# Reading a nanobody interface on a nitroreductase

The target is a nitroreductase from the Terrabacteria group: MVFDALFRVFVRLQVAIFRATNGRALSSIRGMPILLLTTVGRKTGQRRTTALMYMRDGDDYVITASNSGGDRHPAWFHNLQASPLVEIEVPGKRLQASASVATPAERERLWPELVRQAPFFDGYRRSTSRSIPMVLLRPR

The starting binder is a 116-residue nanobody: QVQLQESGGGLVQAGGSLRLSCVASGRTFSKRLDVWFRQAPGKERKFVAAIADRLLFYAESVKGRFTISRDNAKNTVHLQMNSLKPEDTAVYYCHSDDLDGDPEYWGKGTQVTVSS

Computed backbone of the complex, before any changes:
């Protein structure tokens, strides 16, 4: 209860700082670049913004629903499945994007590249029984 | 829907004090995060201080000199700025975030100028 409230405050402060600096502050974490993802809450209809590490695949931004190795998919994953038109923010720009869950073939190609850049993601995979989804965000 | 208006800026000599206020209109305060940012001429906007319920956060450069507070009865957030230095010269912006939703709001800023 108290931990969840504190975590929510830190997330919102991180978003505020990222936006206030056009992504120049908090532009990367642990060697991975950061974007802000805004999805529509599937239950509430309200906009929800969170900060996520990403990599590029051609024109696409690739994010992972790792939930830090937790056994549940993060809320944003469910949100974008229900409403695939999302907004992303990277340093200096905001974009509309179409979200799609990576196919098994796409995940087989992309996951090794993610682990090469950020080996700690393989630890997340090992700490959960669920298959960790990858999501492709195609700019419109 | 929500408007934020800063006030209390001005010219002050180094070592002096100013008290900034940010009044919110058009909403009821409940679960929220309030933040002060500042932007010096030609520089990027930087975090100064934040308050969420009983949690207080300060940039290292202002810790011990600035105090953020909130008066819920007046829908107002304050920044008490003591021991001011020329490097504190900036436009100060207030920012409010509703922890239960995702709308965020910004004021238009108030100028603080600290002369030596």
């Amino acid at each position: 209860m108290v931990f969840d409230a504190l975590f929510r405050v830190f997330v919102r402060l991180q978003v505020a700082i990222f936006r206030a600096t056009n992504g120049r502050a908090l532009s990367s974490i642990r060697g991975m670049p950061i974007l802000l993802l805004t999805t529509v809450g599937r239950k509430t209809g309200q906009r929800r913004t969170t900060a996520l590490m990403y990599m590029r695949d051609g024109d696409d931004y690739v994010i992972t629903a790792s939930n830090s190795g937790g056994d549940r998919h993060p809320a944003w994953f469910h949100n974008l499945q229900a409403s695939p038109l999302v907004e992303i923010e990277v340093p200096g720009k905001r974009l509309q994007a179409s979200a799609s869950v990576a196919t098994p073939a796409e995940r087989e190609r992309l996951w090794p590249e993610l682990v090469r850049q950020a080996p700690f993601f393989d630890g997340y995979r090992r700490s959960t029984s669920r298959s960790i989804p990858m999501v492709l965000l195609r700019p419109r | 829907q929500v408007q934020l208006q800063e006030s209390g800026g001005g010219l002050v000599q180094a070592g002096g004090s100013l008290r900034l206020s940010c009044v919110a209109s058009g909403r009821t305060f409940s679960k929220r995060l309030d933040v002060w940012f500042r932007q010096a001429p030609g520089k990027e906007r930087k975090f100064v201080a934040a308050i969420a319920d009983r949690l207080l956060f300060y940039a290292e450069s202002v810790k011990g000199r600035f105090t953020i507070s909130r008066d819920n009865a007046k829908n107002t957030v304050h920044l008490q700025m003591n021991s001011l230095k020329p490097e504190d010269t900036a436009v100060y912006y207030c920012h409010s975030d509703d922890l239960d939703g995702d709308p965020e709001y910004w004021g238009k800023g108030t100028q603080v100028t600290v002369s030596s």

The site combines a helical stretch of the target with a strand running from Gln46 to Thr49. The helix offers a hydrophobic face of Leu6, Val9, Leu13, Ala16, Ile17 and Ala20, covered largely by the binder's framework and its CDR1 and CDR2 loops. Target Arg12, Arg19, Arg47 and Arg48 meet the acidic CDR3 loop. Numbering is sequential along each chain and follows no antibody scheme.

None of these binders has been made or assayed; all structures and binding effects are predictions. Each candidate carries several replacements in the best design so far, called the template.

## The helix face and CDR3

For the candidate with L33Y, F57G, D97Q and G101R, we'd expect binding to be much weaker than the template's. In the template, binder Leu33 and Phe57 cover target Leu13, and binder Asp97 forms a salt bridge with target Arg12. The candidate cannot be placed reliably on the target, so we can only infer that losing a ring and a negative charge contributes.

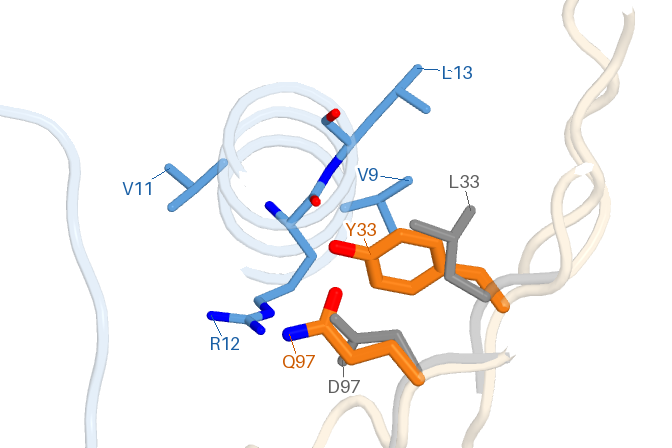
L33Y and D97Q are overlaid on the template's pose near target Val9, Arg12 and Leu13, with old side chains gray, new ones orange and target residues blue. Only one of the repeated predictions is pictured each time, with dashes for its possible hydrogen bonds; the description keeps to bonds found in a majority of the models.

F57N, D97S, D100Y and D102S, when placed in the template, are predicted to shift binding unfavorably. Both serines give up salt bridges to target Arg12, and binder Ser102 also loses the hydrogen bonds to target Thr49. Binder Asn57 lets go of target Val9. Binder Tyr100 gains contact with target Arg8, apparently too little to compensate.

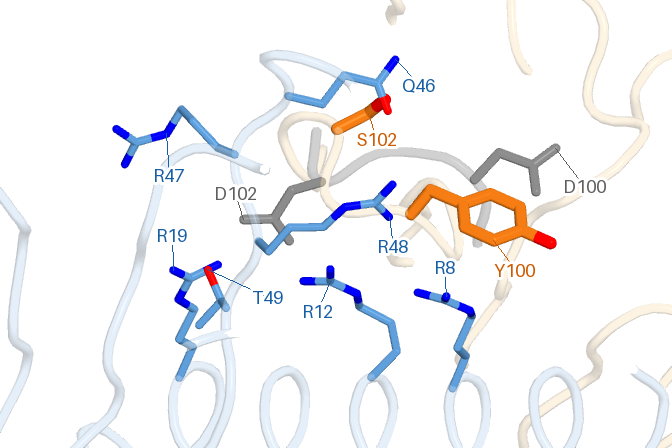
D102S and D100Y are shown with target Arg8, Arg12, Arg47, Arg48 and Thr49.

Introducing D102E and P103R is predicted to raise binding greatly. Binder Asp102 pairs with target Arg12, whereas Glu102 also bridges to target Arg8 and Arg48, still hydrogen bonding to the backbone of target Thr49. Glutamate is one methylene longer, which plausibly carries its charge further into the arginine cluster. Elsewhere, binder Ala50 now meets target Leu13. Binder position 103 makes no lasting contact before or after, but removing a proline can reshape a loop, so the credit belongs to the pair. This candidate becomes the template.

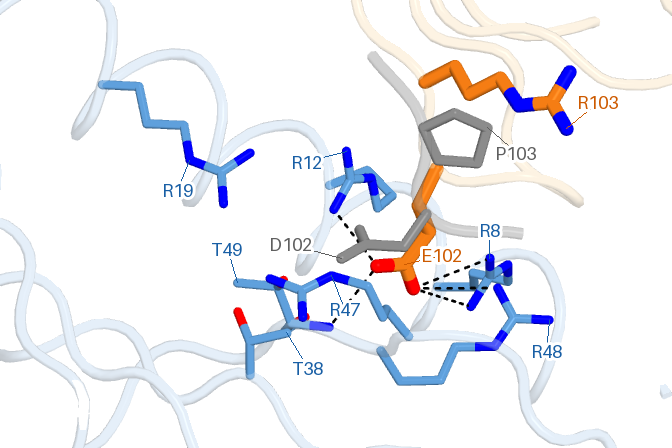
D102E and P103R are shown with target Arg8, Arg12, Arg48 and Thr49.

With L55R and D97N, the modelled binder appears to hold the target far less tightly. Binder Arg55 keeps leucine's contact with target Leu6 but loses Val9, and brings a charge to a hydrophobic patch. Binder Asn97 resembles aspartate in shape but is neutral, and the salt bridge to target Arg12 disappears. The effects also spread, as binder Glu102 loses its bridges to target Arg8 and Arg48.

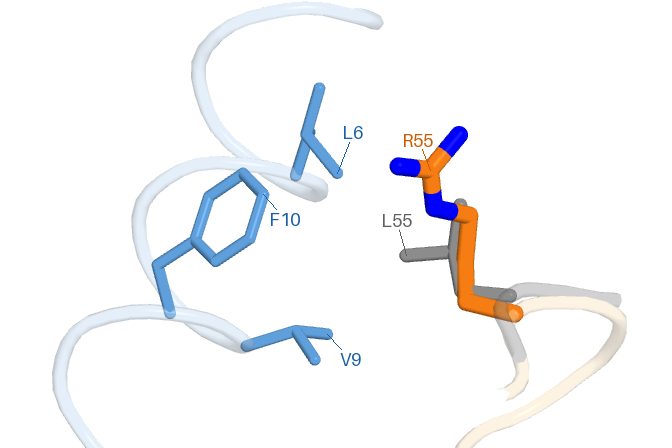
L55R is shown with target Leu6, Val9 and Phe10.

## The CDR3 tip and its flanks

The computed affinity of the candidate with A50L, L99Q, D100T and E104Y comes out far behind the template's. Binder Leu50 still meets target Leu13, but the tip, at binder positions 99 and 100, loses backbone hydrogen bonds to target Arg8 and Arg48. Binder Tyr104 rests against target Arg19 without the former salt bridge. The whole binder shifts and sheds some hydrophobic contacts, making blame hard to assign.

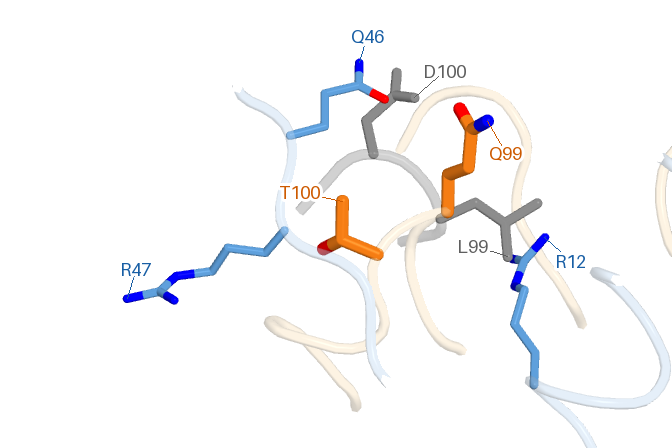
D100T and L99Q are shown near target Arg12, Gln46 and Arg47, with the template overlaid on the new pose.

With K31D and D100E, the prediction is that the binder may well bind much less avidly. Binder position 31 has no stable contact in either form. Binder Glu100 gains salt bridges to target Arg8 and Arg48, while binder Glu102 loses its own to that same Arg8. The acids may compete, but the contacts do not explain so large a drop.

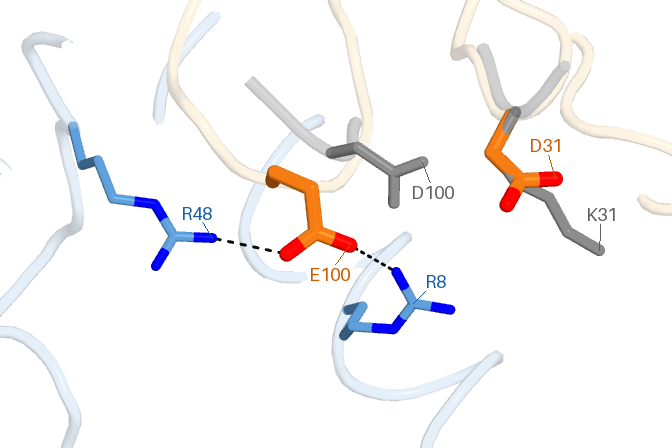
D100E and K31D are shown with target Arg8 and Arg48, with the template overlaid on the new pose.

For the V35I and E104S candidate, we'd expect binding roughly on par with the template's. The larger Ile35 of the binder settles against target Leu13, which valine only grazes, while binder Ser104 gives up the salt bridge to target Arg19. Either that bridge matters little or the effects cancel. Neither replacement is carried forward.

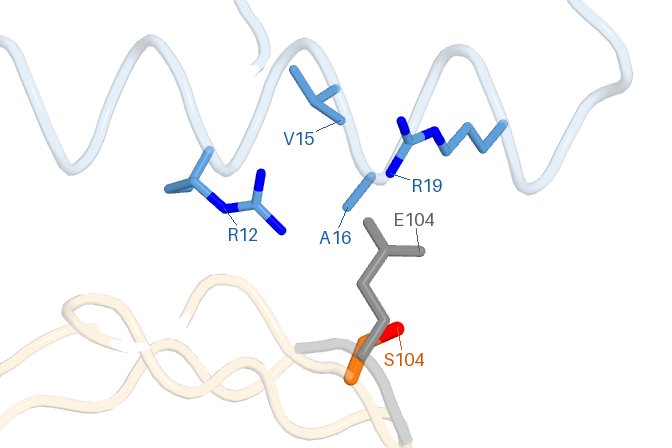
E104S is shown with target Arg12, Val15, Ala16 and Arg19.

## Around the target's Arg12 and Arg48

Placed in the template, D97L and E102W shift predicted binding sharply for the worse. Both remove binder acids that pair with target Arg12, and neither hydrophobic substitute can balance its charge. That explanation is an inference, since no dependable pose emerges.

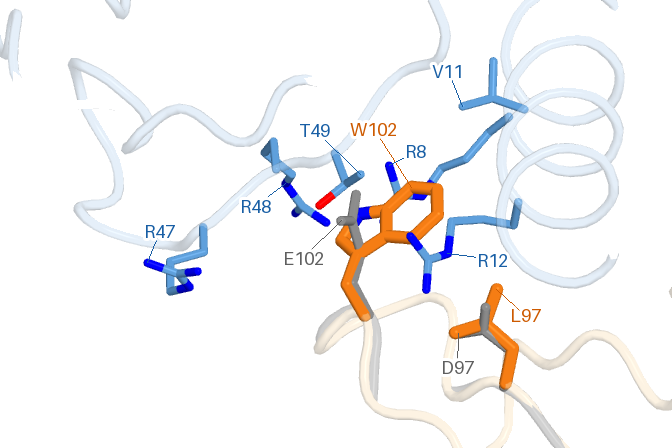
E102W and D97L are overlaid on the template's pose near target Arg8, Arg12 and Arg48.

Introducing V35L, F57N, D97P and E102Q is expected to lower binding greatly. The same acids are lost, along with the binder ring that covers target Val9, Phe10 and Leu13. Glutamine has glutamate's length without its charge, and proline restricts the backbone. Again the binder's placement is too uncertain to read new contacts.

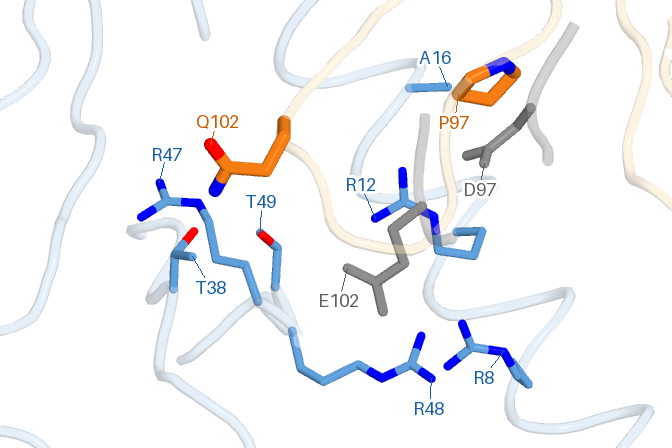
E102Q and D97P are overlaid on the template's pose near target Arg8, Arg12 and Arg48.

With F57W, D100L, E102K and E104Y, the modelled binder appears to bind much less tightly. Binder Lys102 hydrogen bonds to target Gln46, but forfeits glutamate's salt bridges and puts a positive charge beside target Arg48, where repulsion is likely. Binder Leu100 loses the backbone hydrogen bond to that arginine, and binder Tyr104 cannot keep the bridge to target Arg19. Binder Trp57 still covers target Val9 and Leu13.

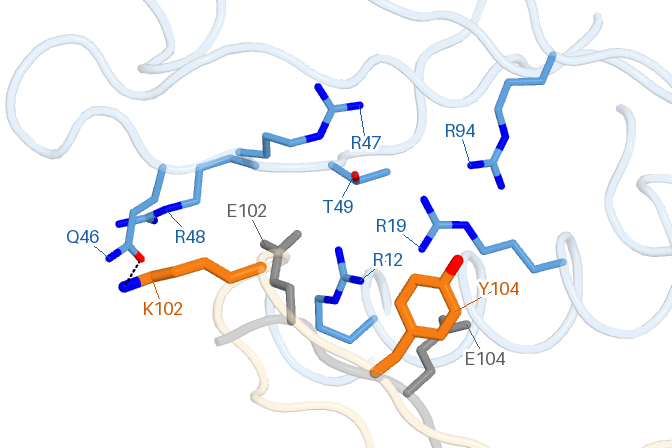
E102K and E104Y are shown with target Arg12, Arg19, Gln46 and Arg48.

Set against the template, the predicted affinity of the A50V, L55F, L99R and D100P candidate comes out far behind. Binder Leu99 lies against target Arg12, whereas Arg99 sits by the like charge of target Arg48. Binder Pro100 trades the hydrogen bond to target Arg48 for one to the backbone of target Thr49, suggesting a rearranged tip. Binder Val50 keeps target Leu13, but binder Phe55 and Phe57 both miss target Val9.

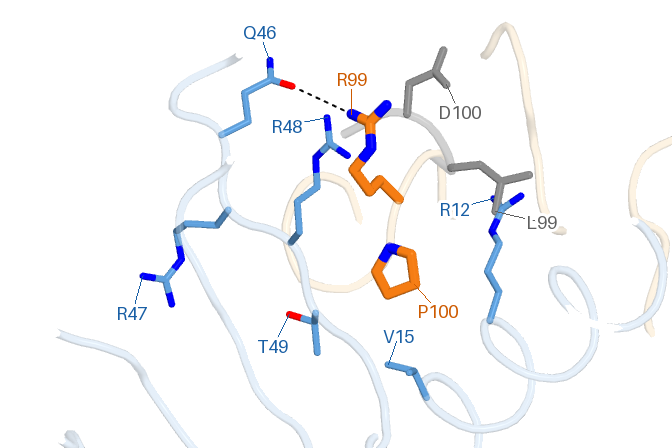
D100P and L99R are shown near target Arg12, Arg48 and Thr49, with the template overlaid on the new pose.

With A52Q, L99Q, D100W and E102Q, the binder may well bind less avidly, as modelled. Binder Gln102 merely lies against target Arg47, with none of glutamate's salt bridges. Binder Trp100 touches target Arg48 without the old hydrogen bond, and binder Gln99 only brushes target Arg12. Since binder Gln52 retains contact with target Val9, the loss more plausibly arises in CDR3.

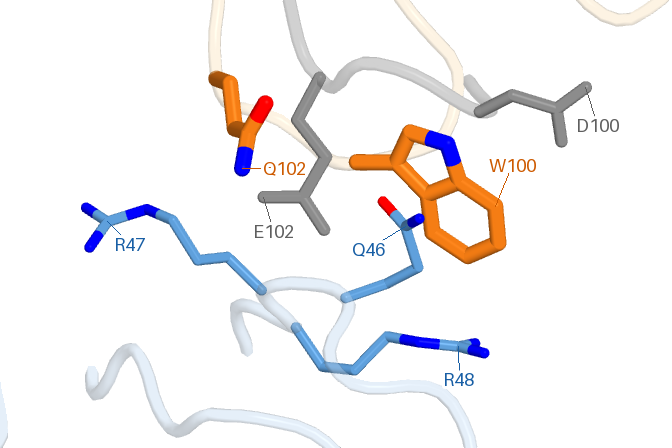
E102Q and D100W are shown near target Gln46, Arg47 and Arg48, with the template overlaid on the new pose.

## The base of CDR3 and the CDR2 patch

For the candidate with H95F, D97E, D100E and G101T, we'd expect stronger binding than the template's. Binder Phe95 sits against target Ala16, which histidine scarcely reaches, and a nonpolar ring suits that small hydrophobic surface. Binder Glu97 preserves the salt bridge to target Arg12, binder Glu100 keeps the backbone hydrogen bond to target Arg48, and binder Thr101 skims the strand. The gain comes even though binder Glu102 loses its bridge to target Arg8.

This candidate becomes the template, with no single replacement proven responsible. Notice that D100E fares very differently here than alongside K31D, so a group's outcome is no verdict on each member.

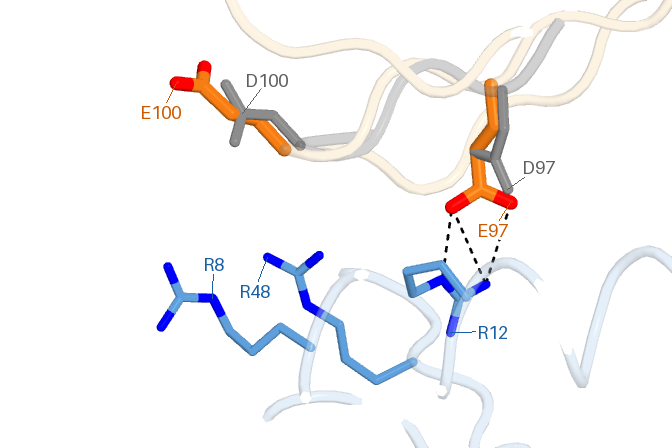
D100E and D97E are shown with target Arg8, Arg12 and Arg48.

A50I, L55I, F95R and E97K, placed in this template, shift computed binding very unfavorably. Binder Arg95 and Lys97 bring positive charge to an arginine-rich site, and the bridge from position 97 to target Arg12 is gone. The binder adopts a different pose in which the new side chains, isoleucines included, only graze the helix.

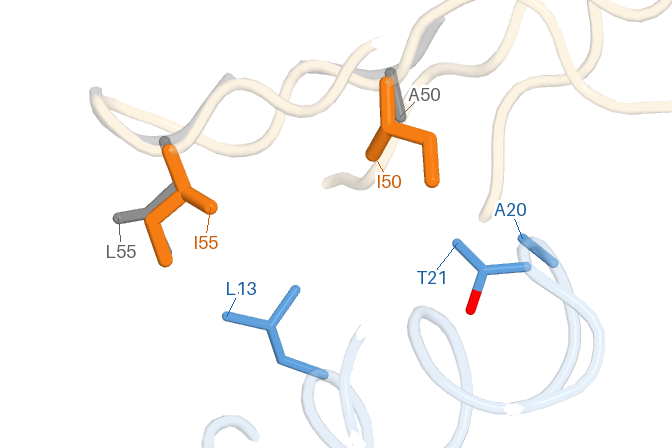
L55I and A50I are shown near target Leu13, Ala20 and Thr21, with the template overlaid on the new pose.

Introducing A52G, L55V, E97L and E104Q is predicted to lower binding steeply. The first two trim binder side chains that cover target Val9, and the others remove the charges paired with target Arg12 and Arg19. Either kind of loss could matter, and there is no trustworthy pose to tell them apart.

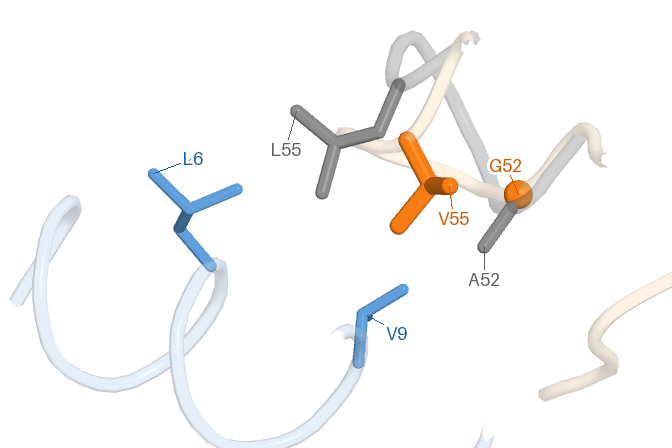
L55V and A52G are overlaid on the template's pose near target Leu6 and Val9.

## The interface as a whole

The best design carries H95F, D97E, D100E, G101T, D102E and P103R. It is predicted to bind far better than the starting nanobody, and its interface is modelled with confidence.

Its sequence is: QVQLQESGGGLVQAGGSLRLSCVASGRTFSKRLDVWFRQAPGKERKFVAAIADRLLFYAESVKGRFTISRDNAKNTVHLQMNSLKPEDTAVYYCFSEDLETEREYWGKGTQVTVSS

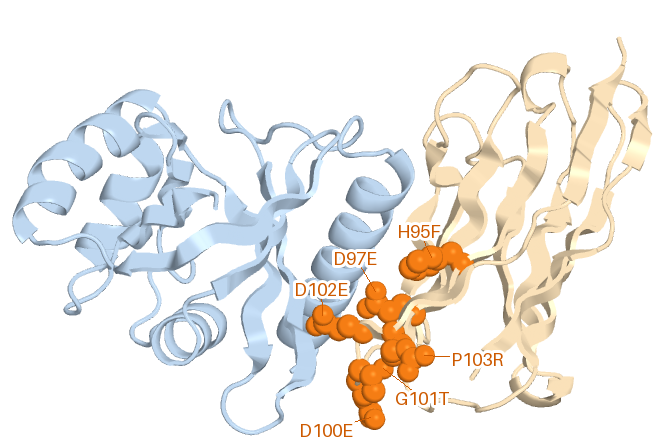
The final complex shows the target in pale blue and the binder in pale orange, with side chains that differ from the start as orange spheres.

Above all, the predictions favor acids at binder positions 97 and 102, facing target Arg12 and, from 102, Arg48. The best design has glutamate at both. Every candidate lacking either acid fares worse, though always with other replacements present. At the tip, the favored arrangement keeps binder Leu99 against target Arg12 and a backbone hydrogen bond from binder position 100 to target Arg48.

The predictions also favor nonpolar cover for the helix: binder Leu33, Phe47 and Phe57 over target Leu13, binder Ala52 and Leu55 over target Val9, binder Phe95 on target Ala16, and binder Phe37 and Trp106 by target Ala20. The framework residues are never varied, so their role rests on modelled contacts alone. Binder Glu104 looks more negotiable, at least alongside V35I.

The changes to avoid, on these predictions, are positive charges aimed at the target's arginines, neutral residues at binder positions 97 and 102, and polar or much smaller side chains in place of binder Leu55 and Phe57.